# Design review: a minibinder for a cyanobacterial DNA alkylation repair protein

The binder covers a mostly helical surface of a DNA alkylation repair protein from Cyanophyceae, possibly one domain of the full protein. An exposed tryptophan, a methionine and small residues form the middle of this patch, with charged side chains around the rim. The binder, a helical protein of 91 residues, lays its first helix along the patch. All structures here are computed, and each effect reflects a model's rating of the interface rather than a measurement.

Target sequence: MVAECLLEEEDELVQKGCGWMLKAASKSYPDDVFKFVLRYQGQLPRSVVRTAIAKLSDSQRQQVLKHKATSC

Starting binder: SSFAFLLTFRLLKKLLRAIYKLYSALKRNGLNRLAQEIKELIVDSPSGDYEEVVEEIFEKVSGSDNEEIKEAAREIKESFEEVKEEMEKKQ

Predicted starting complex, target first:
């Protein structure tokens, strides 16, 4: 769960590591990561969102970036 | 597919927690520069897939005689294998 990643861990490594995890998952599950980020990006720091979508297609990245995102 | 994604995400979370245990062990043992290097691989991951990051972590801690660091590295290895196995099921 997205909230679980952010709320249960206080250390910067683990909190910012959520983007790293999503980027890794996008190797096998790009569409799932895309949908997850679109839905939850308001609860994710902007740096986490940018990392999470780094390996998605240009179209998917543009769609995420065009949504109104809230920095954490 | 949604279940498979969630399982993969949970396994990656387990891997990250294992990396955090290594980071913490390095700090507790006074190896702060190496701990920072581990953190930077995750936070500032400038290149590569997660496999390359994990392999670099192993290289950085290879040869340690410290039992706490060795235990953390074993947990990372176990978690890494679980992630790879799950990822390989996706075709």
């Amino acid at each position: 769960m997205v909230a679980e990643c952010l709320l249960e861990e206080e250390d910067e490594l683990v909190q910012k590591g959520c983007g790293w995890m999503l980027k890794a998952a996008s190797k096998s599950y790009p569409d799932d990561v895309f949908k997850f980020v679109l839905r939850y990006q308001g609860q994710l720091p902007r740096s986490v969102v940018r990392t999470a979508i780094a390996k998605l297609s240009d179209s998917q990245r543009q769609q995420v970036l065009k949504h109104k995102a809230t920095s954490c | 597919s949604s279940f498979a994604f969630l399982l993969t995400f949970r396994l990656l979370k387990k891997l990250l927690r294992a990396i955090y245990k290594l980071y913490s062990a390095l700090k507790r043992n006074g190896l702060n520069r190496l701990a920072q290097e581990i953190k930077e691989l995750i936070v500032d991951s400038p290149s590569g897939d997660y496999e390359e990051v994990v392999e670099e972590i192993f290289e950085k801690v290879s040869g340690s005689d410290n039992e706490e660091i060795k235990e953390a590295a074993r947990e990372i290895k176990e978690s890494f294998e679980e992630v790879k196995e799950e990822m390989e099921k996706k075709q």

Each mutant is made from the working design, the best so far, and compared with it. Substitutions are always in the binder.

## Around target W20 and L13

The first mutant combines I to Y at position 19 with Y to F at position 23. In helix 1, I19 rests on target W20 and Y23 on target L13. Predicted affinity falls sharply, and the model cannot place the binder reliably. A tyrosine may be too bulky beside W20, but the two substitutions cannot be separated.

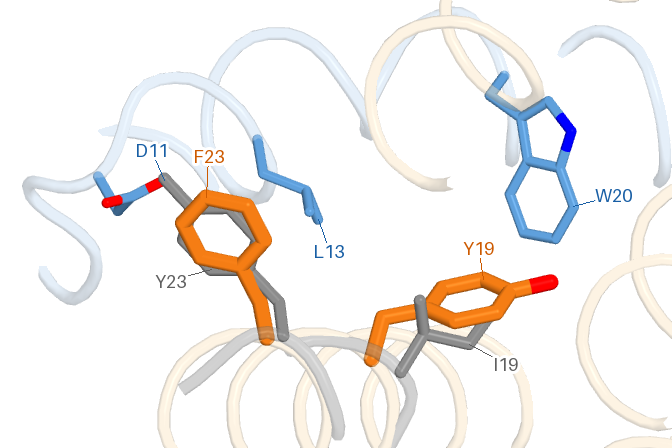
I to Y at position 19 and Y to F at position 23, laid onto the earlier pose near target D11, L13 and W20, with old side chains gray, new ones orange and target residues blue. Each close-up shows one of several predicted models, with close polar atoms joined by dashes; the text counts only contacts that most of the models share.

The next mutant changes that W20 neighbor alone, I to F at position 19. The computed strength of binding shrinks. F19 still meets W20, but binder I42 no longer does, which suggests that a ring here disturbs the fit of other side chains around the tryptophan.

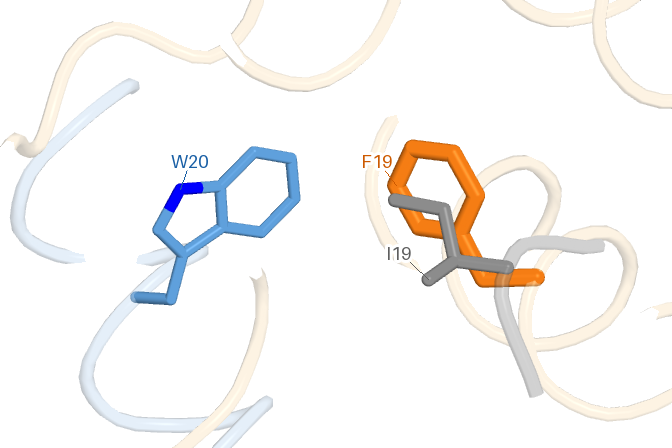
I to F at position 19, beside target W20.

## From target Y29 to the middle of the patch

F to Y at position 5 comes with Y to M at position 23. F5 sits among target A25, Y29, D32, V33 and F36, while Y23 touches L13. The pair is predicted to be unfavorable. Y5 keeps only Y29 and D32, and M23 finds no stable partner. A hydroxyl may suit the largely nonpolar site around F5 poorly, though either substitution could be responsible.

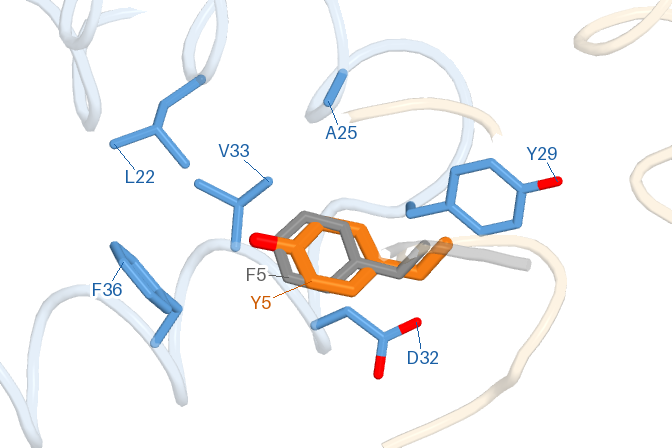
F to Y at position 5, with target L22, A25, Y29, D32, V33 and F36.

Another mutant pairs A to V at position 4 with L to M at position 12. A4 touches target Y29, and L12 lies over target M21, A24 and A25. In silico, the pair should lower affinity. Both new residues keep the same partners, and binder T8 even gains a hydrogen bond to Y29, so the contacts do not explain the loss.

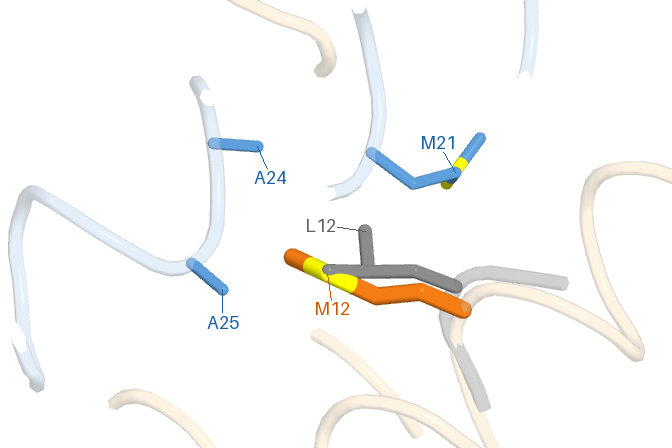
L to M at position 12, over target M21, A24 and A25.

In helix 4, K to Q at position 90 replaces a lysine lying against target S28 and Y29. Predicted affinity stays level, and the working design is kept. Q90 touches only Y29, while T8 forms a hydrogen bond to that tyrosine. The lysine's charge seems to contribute little.

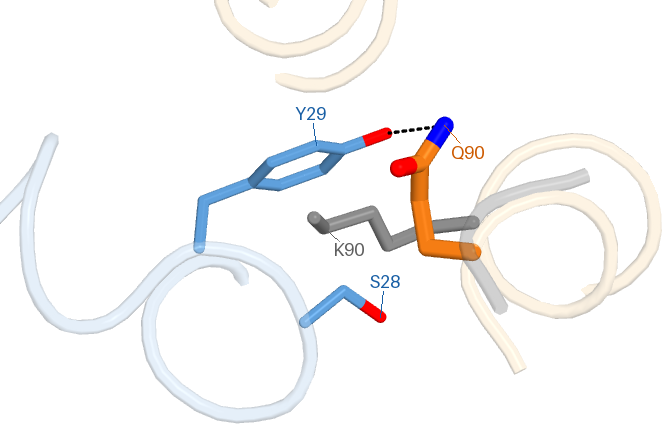
K to Q at position 90, near target S28 and Y29.

L to Y at position 16 is combined with M to I at position 87. L16 covers target G17 and M21, whereas M87 only grazes A24, A25 and S28. Modelled binding weakens. Y16 extends to L13, V14 and W20 and hydrogen bonds to the L13 backbone, but binder K39 loses its salt bridge with target E12, and I87 merely brushes S28. The larger ring may shift the binder, although its effect is not isolated.

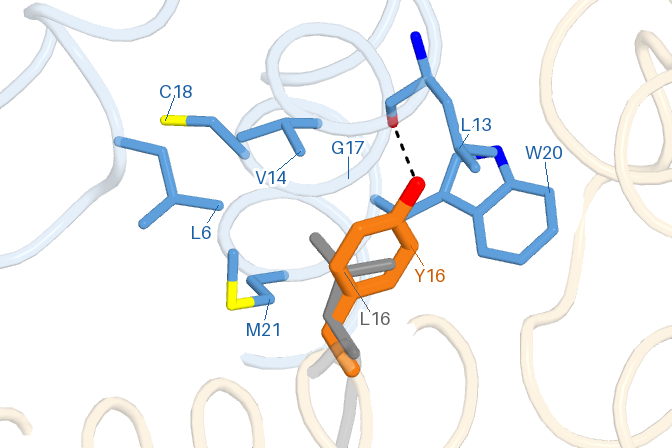
L to Y at position 16, among target L13, V14, G17, W20 and M21.

E to P at position 51 accompanies K to S at position 90. E51, in helix 3, skims target K27, and K90 contacts S28 and Y29. The prediction shows essentially no effect, and neither is adopted. P51 remains marginal to the interface, while S90 touches Y29 and hydrogen bonds to it. As with glutamine, an uncharged polar residue appears adequate at position 90.

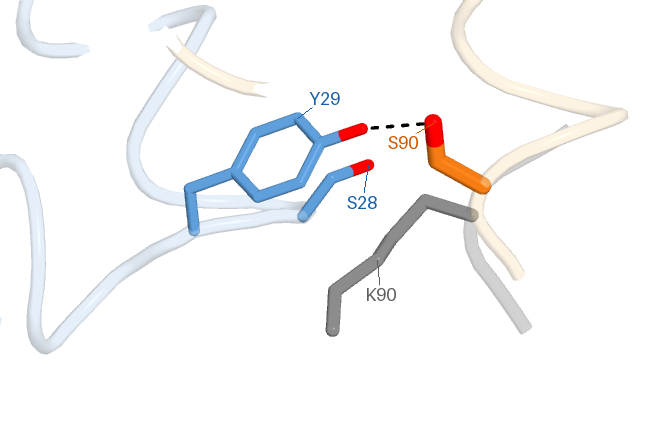
K to S at position 90, near target S28 and Y29.

## Helices 1 and 3 along target W20 to Y29

The next mutant carries T to W at position 8 and Y to W at position 50. T8 abuts target Y29, and Y50 lies against W20 and A24. In silico, these should lower affinity greatly. No dependable binding arrangement emerges. Either tryptophan could crowd a place where the helices approach closely.

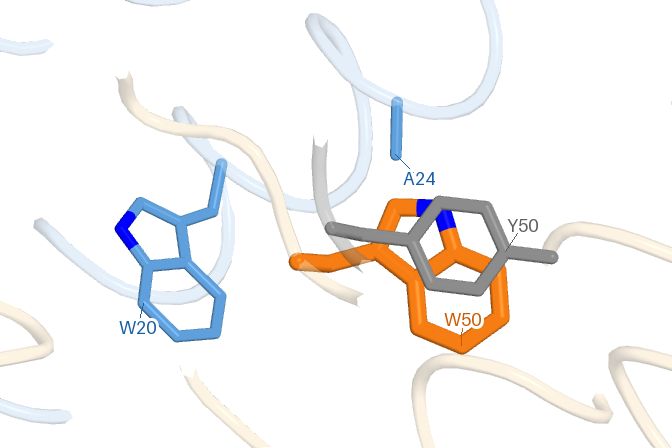
Y to W at position 50, with target W20 and A24.

T to P at position 8 alters the Y29 neighbor by itself. Predicted affinity drops steeply, and again the binder's placement is uncertain. Proline lacks the backbone NH needed for helical hydrogen bonding, so it probably distorts the main binding helix.

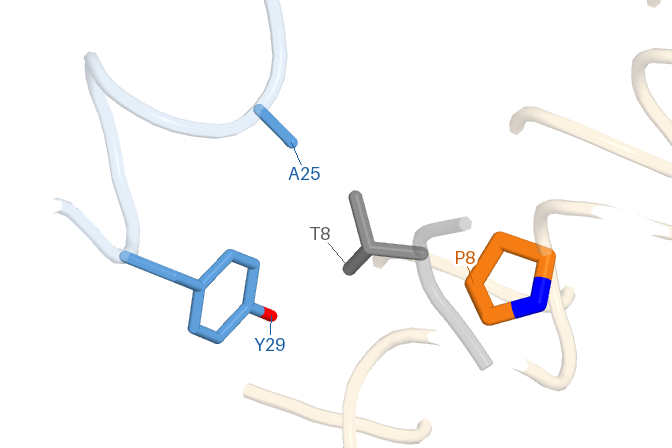
T to P at position 8, near target A25 and Y29.

F to M at position 9 replaces a ring that touches target C5, M21 and L22. The computed strength of binding grows, and this mutant becomes the working design. M9 keeps M21 and L22 but gives up C5, and binder L15 now reaches W20. A slimmer, flexible hydrophobic chain may let helix 1 settle more comfortably.

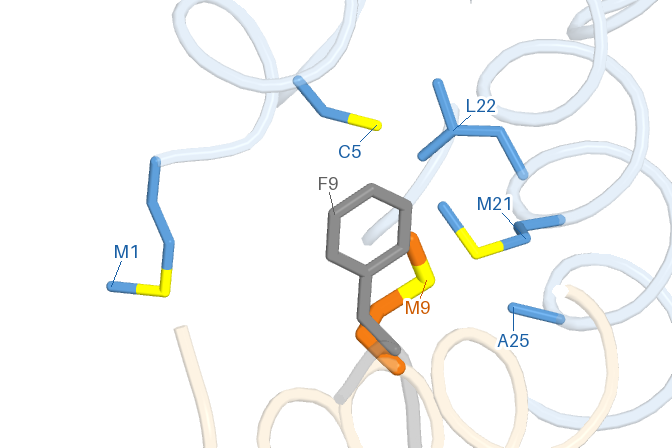
F to M at position 9, with target M1, C5, M21, L22 and A25.

With M9 in place, L to V at position 12 shortens the side chain spanning target M21, A24 and A25. This is predicted to be strongly unfavorable. V12 retains only M21, binder F5 loses A25, and binder M9 and K13 lose M21. New contacts from Y50 and M87 do not compensate. Valine probably cannot reach the low surface formed by the alanines, and it is less suited to a helix than leucine.

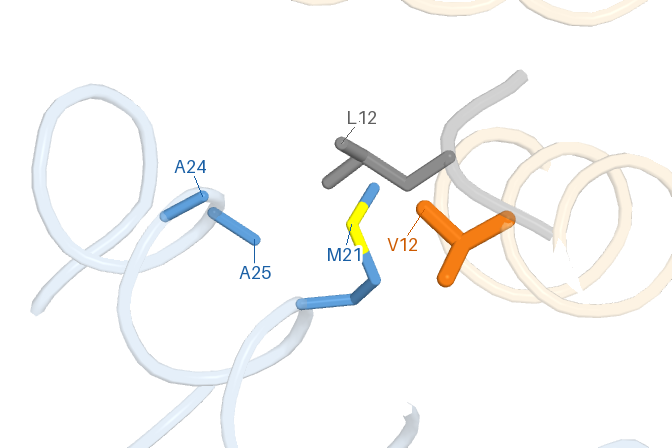
L to V at position 12, over target M21, A24 and A25.

K to R at position 14 changes a helix 1 residue with no lasting target contact. In silico, it should not alter affinity, and it is not carried forward. R14 also stays clear of the target, as expected for a like-charged swap outside the interface. F5 loses A25 here too, apparently at little cost.

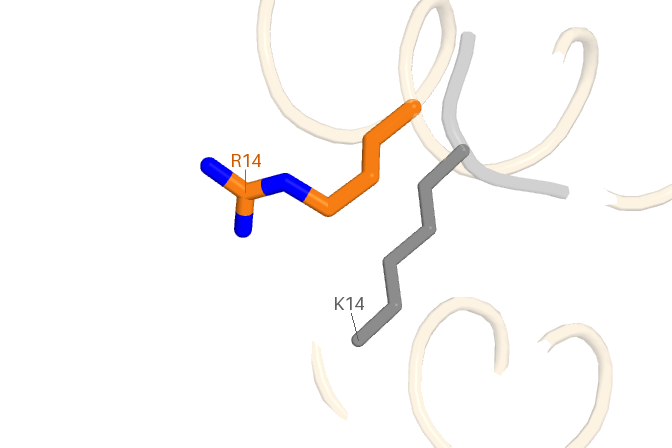
K to R at position 14, with no target residue close enough to show.

## The flanks of target W20

L to V at position 15 alters a residue that now touches target W20. Predicted affinity falls. V15 still meets W20, and binder V54 joins it, but binder K39 loses its salt bridge with target D11 and S45 loses a backbone hydrogen bond to target K23. The shorter, branched residue may change how the neighboring helices sit.

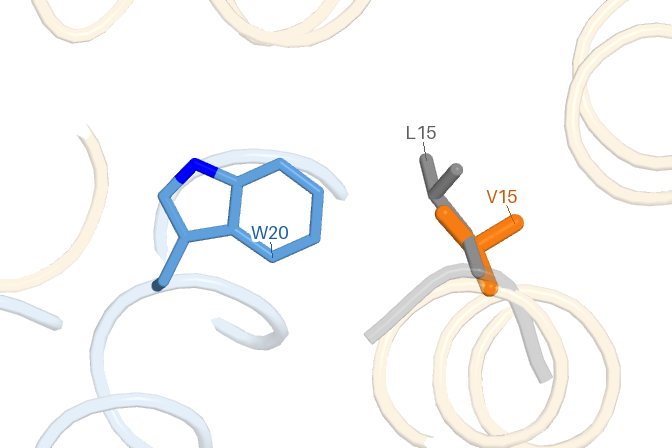
L to V at position 15, beside target W20.

In helix 2, I to P at position 42 replaces another side chain bordering W20. Modelled binding weakens. P42 makes no consistent contact, and binder Y20 and Y23 lose target V14 and L13, respectively. Proline likely both removes hydrophobic cover and perturbs the helix.

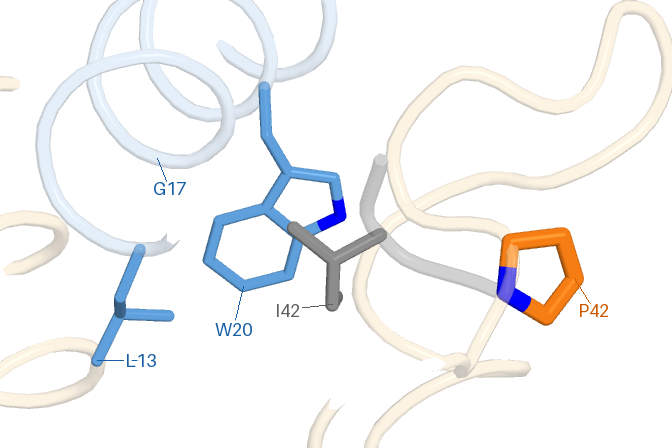
I to P at position 42, near target L13, G17 and W20.

I to D at position 19 changes a residue that only brushes W20 in the current working design. The prediction is strongly unfavorable. D19 has no stable target partner, and K39 loses D11 and L13. A charge is probably costly in this nonpolar setting. Given the aromatic mutants as well, the position seems to need a medium-sized aliphatic residue.

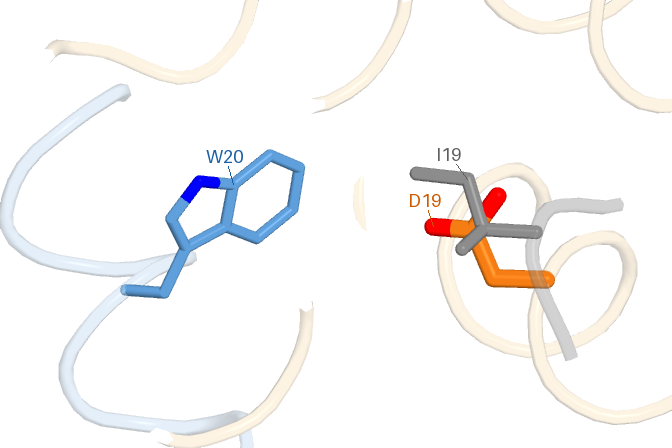
I to D at position 19, beside target W20.

## Helix 1 beside target Y29, M21 and V14

F to L at position 5 removes the ring contacting target A25, Y29, D32 and V33. In silico, this should lower affinity. L5 keeps only Y29 and D32, just as tyrosine does. Phenylalanine seems to have both the reach and the nonpolar tip needed to meet V33.

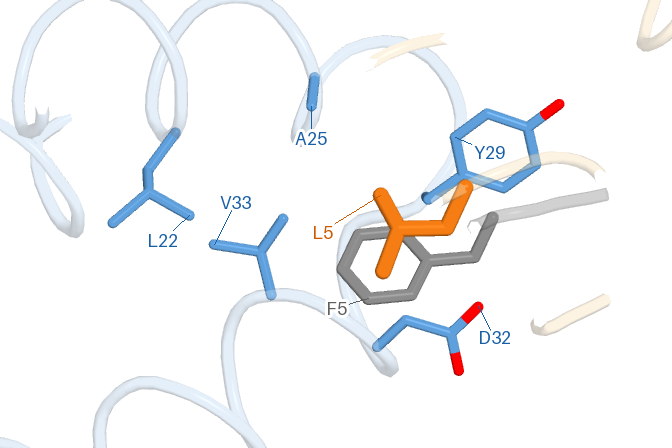
F to L at position 5, with target L22, A25, Y29, D32 and V33.

K to H at position 13 is paired with Y to H at position 20. K13 touches target M21, and Y20 lies against D11, L13 and V14. Predicted affinity rises, and both substitutions enter the working design. H13 adds target M1, while H20 keeps the tyrosine's partners. Binder R10 also reaches M1 and binder R17 forms a salt bridge with target E10, though K39 loses its bridge to D11. Compact polar rings may fit this edge better, but neither histidine can be credited alone.

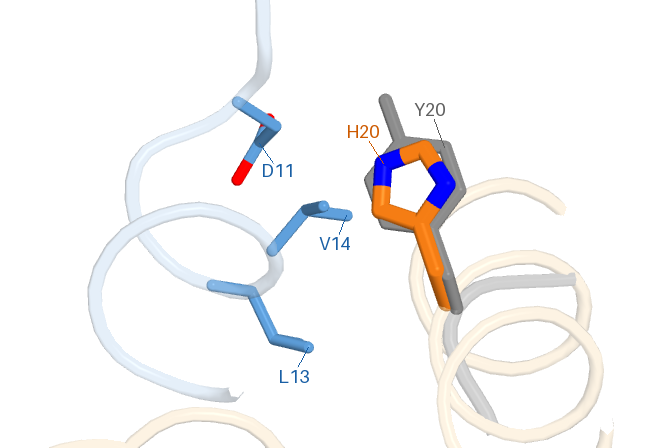
Y to H at position 20, against target D11, L13 and V14.

## The interface as a whole

The best design overall carries F to M at position 9, K to H at position 13 and Y to H at position 20. Its interface is modelled with confidence, and its predicted binding is far better than the starting binder's.

Final binder: SSFAFLLTMRLLHKLLRAIHKLYSALKRNGLNRLAQEIKELIVDSPSGDYEEVVEEIFEKVSGSDNEEIKEAAREIKESFEEVKEEMEKKQ

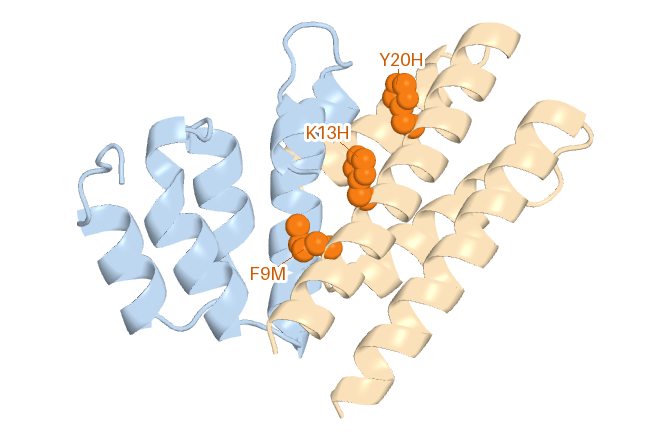
The final complex, with the target pale blue, the binder pale orange and side chains that differ from the start as orange spheres.

The predictions favor an intact helix 1 carrying hydrophobic side chains closely matched to the surface: phenylalanine at position 5 beside target Y29 and V33, flexible methionine at 9 against M21 and L22, and leucine at 12 over A24 and A25. Around target W20, they favor aliphatic binder residues L15, I19 and I42. Binder L16 and Y50 complete the center, although both are varied only alongside other substitutions.

Toward the rim, the predictions favor the histidine pair at positions 13 and 20. Binder R17 and K39 face target E10 and E12, and binder D49 and E51 face target K27, but the value of these individual salt bridges is not established. Positions 14, 51 and 90 accept the replacements tried.

The predictions argue against proline at 8 or 42, valine at 12 or 15, leucine at 5, and an aromatic or acidic residue at 19. No mutant that introduces a larger aromatic residue improves predicted binding, even when it touches more of the target.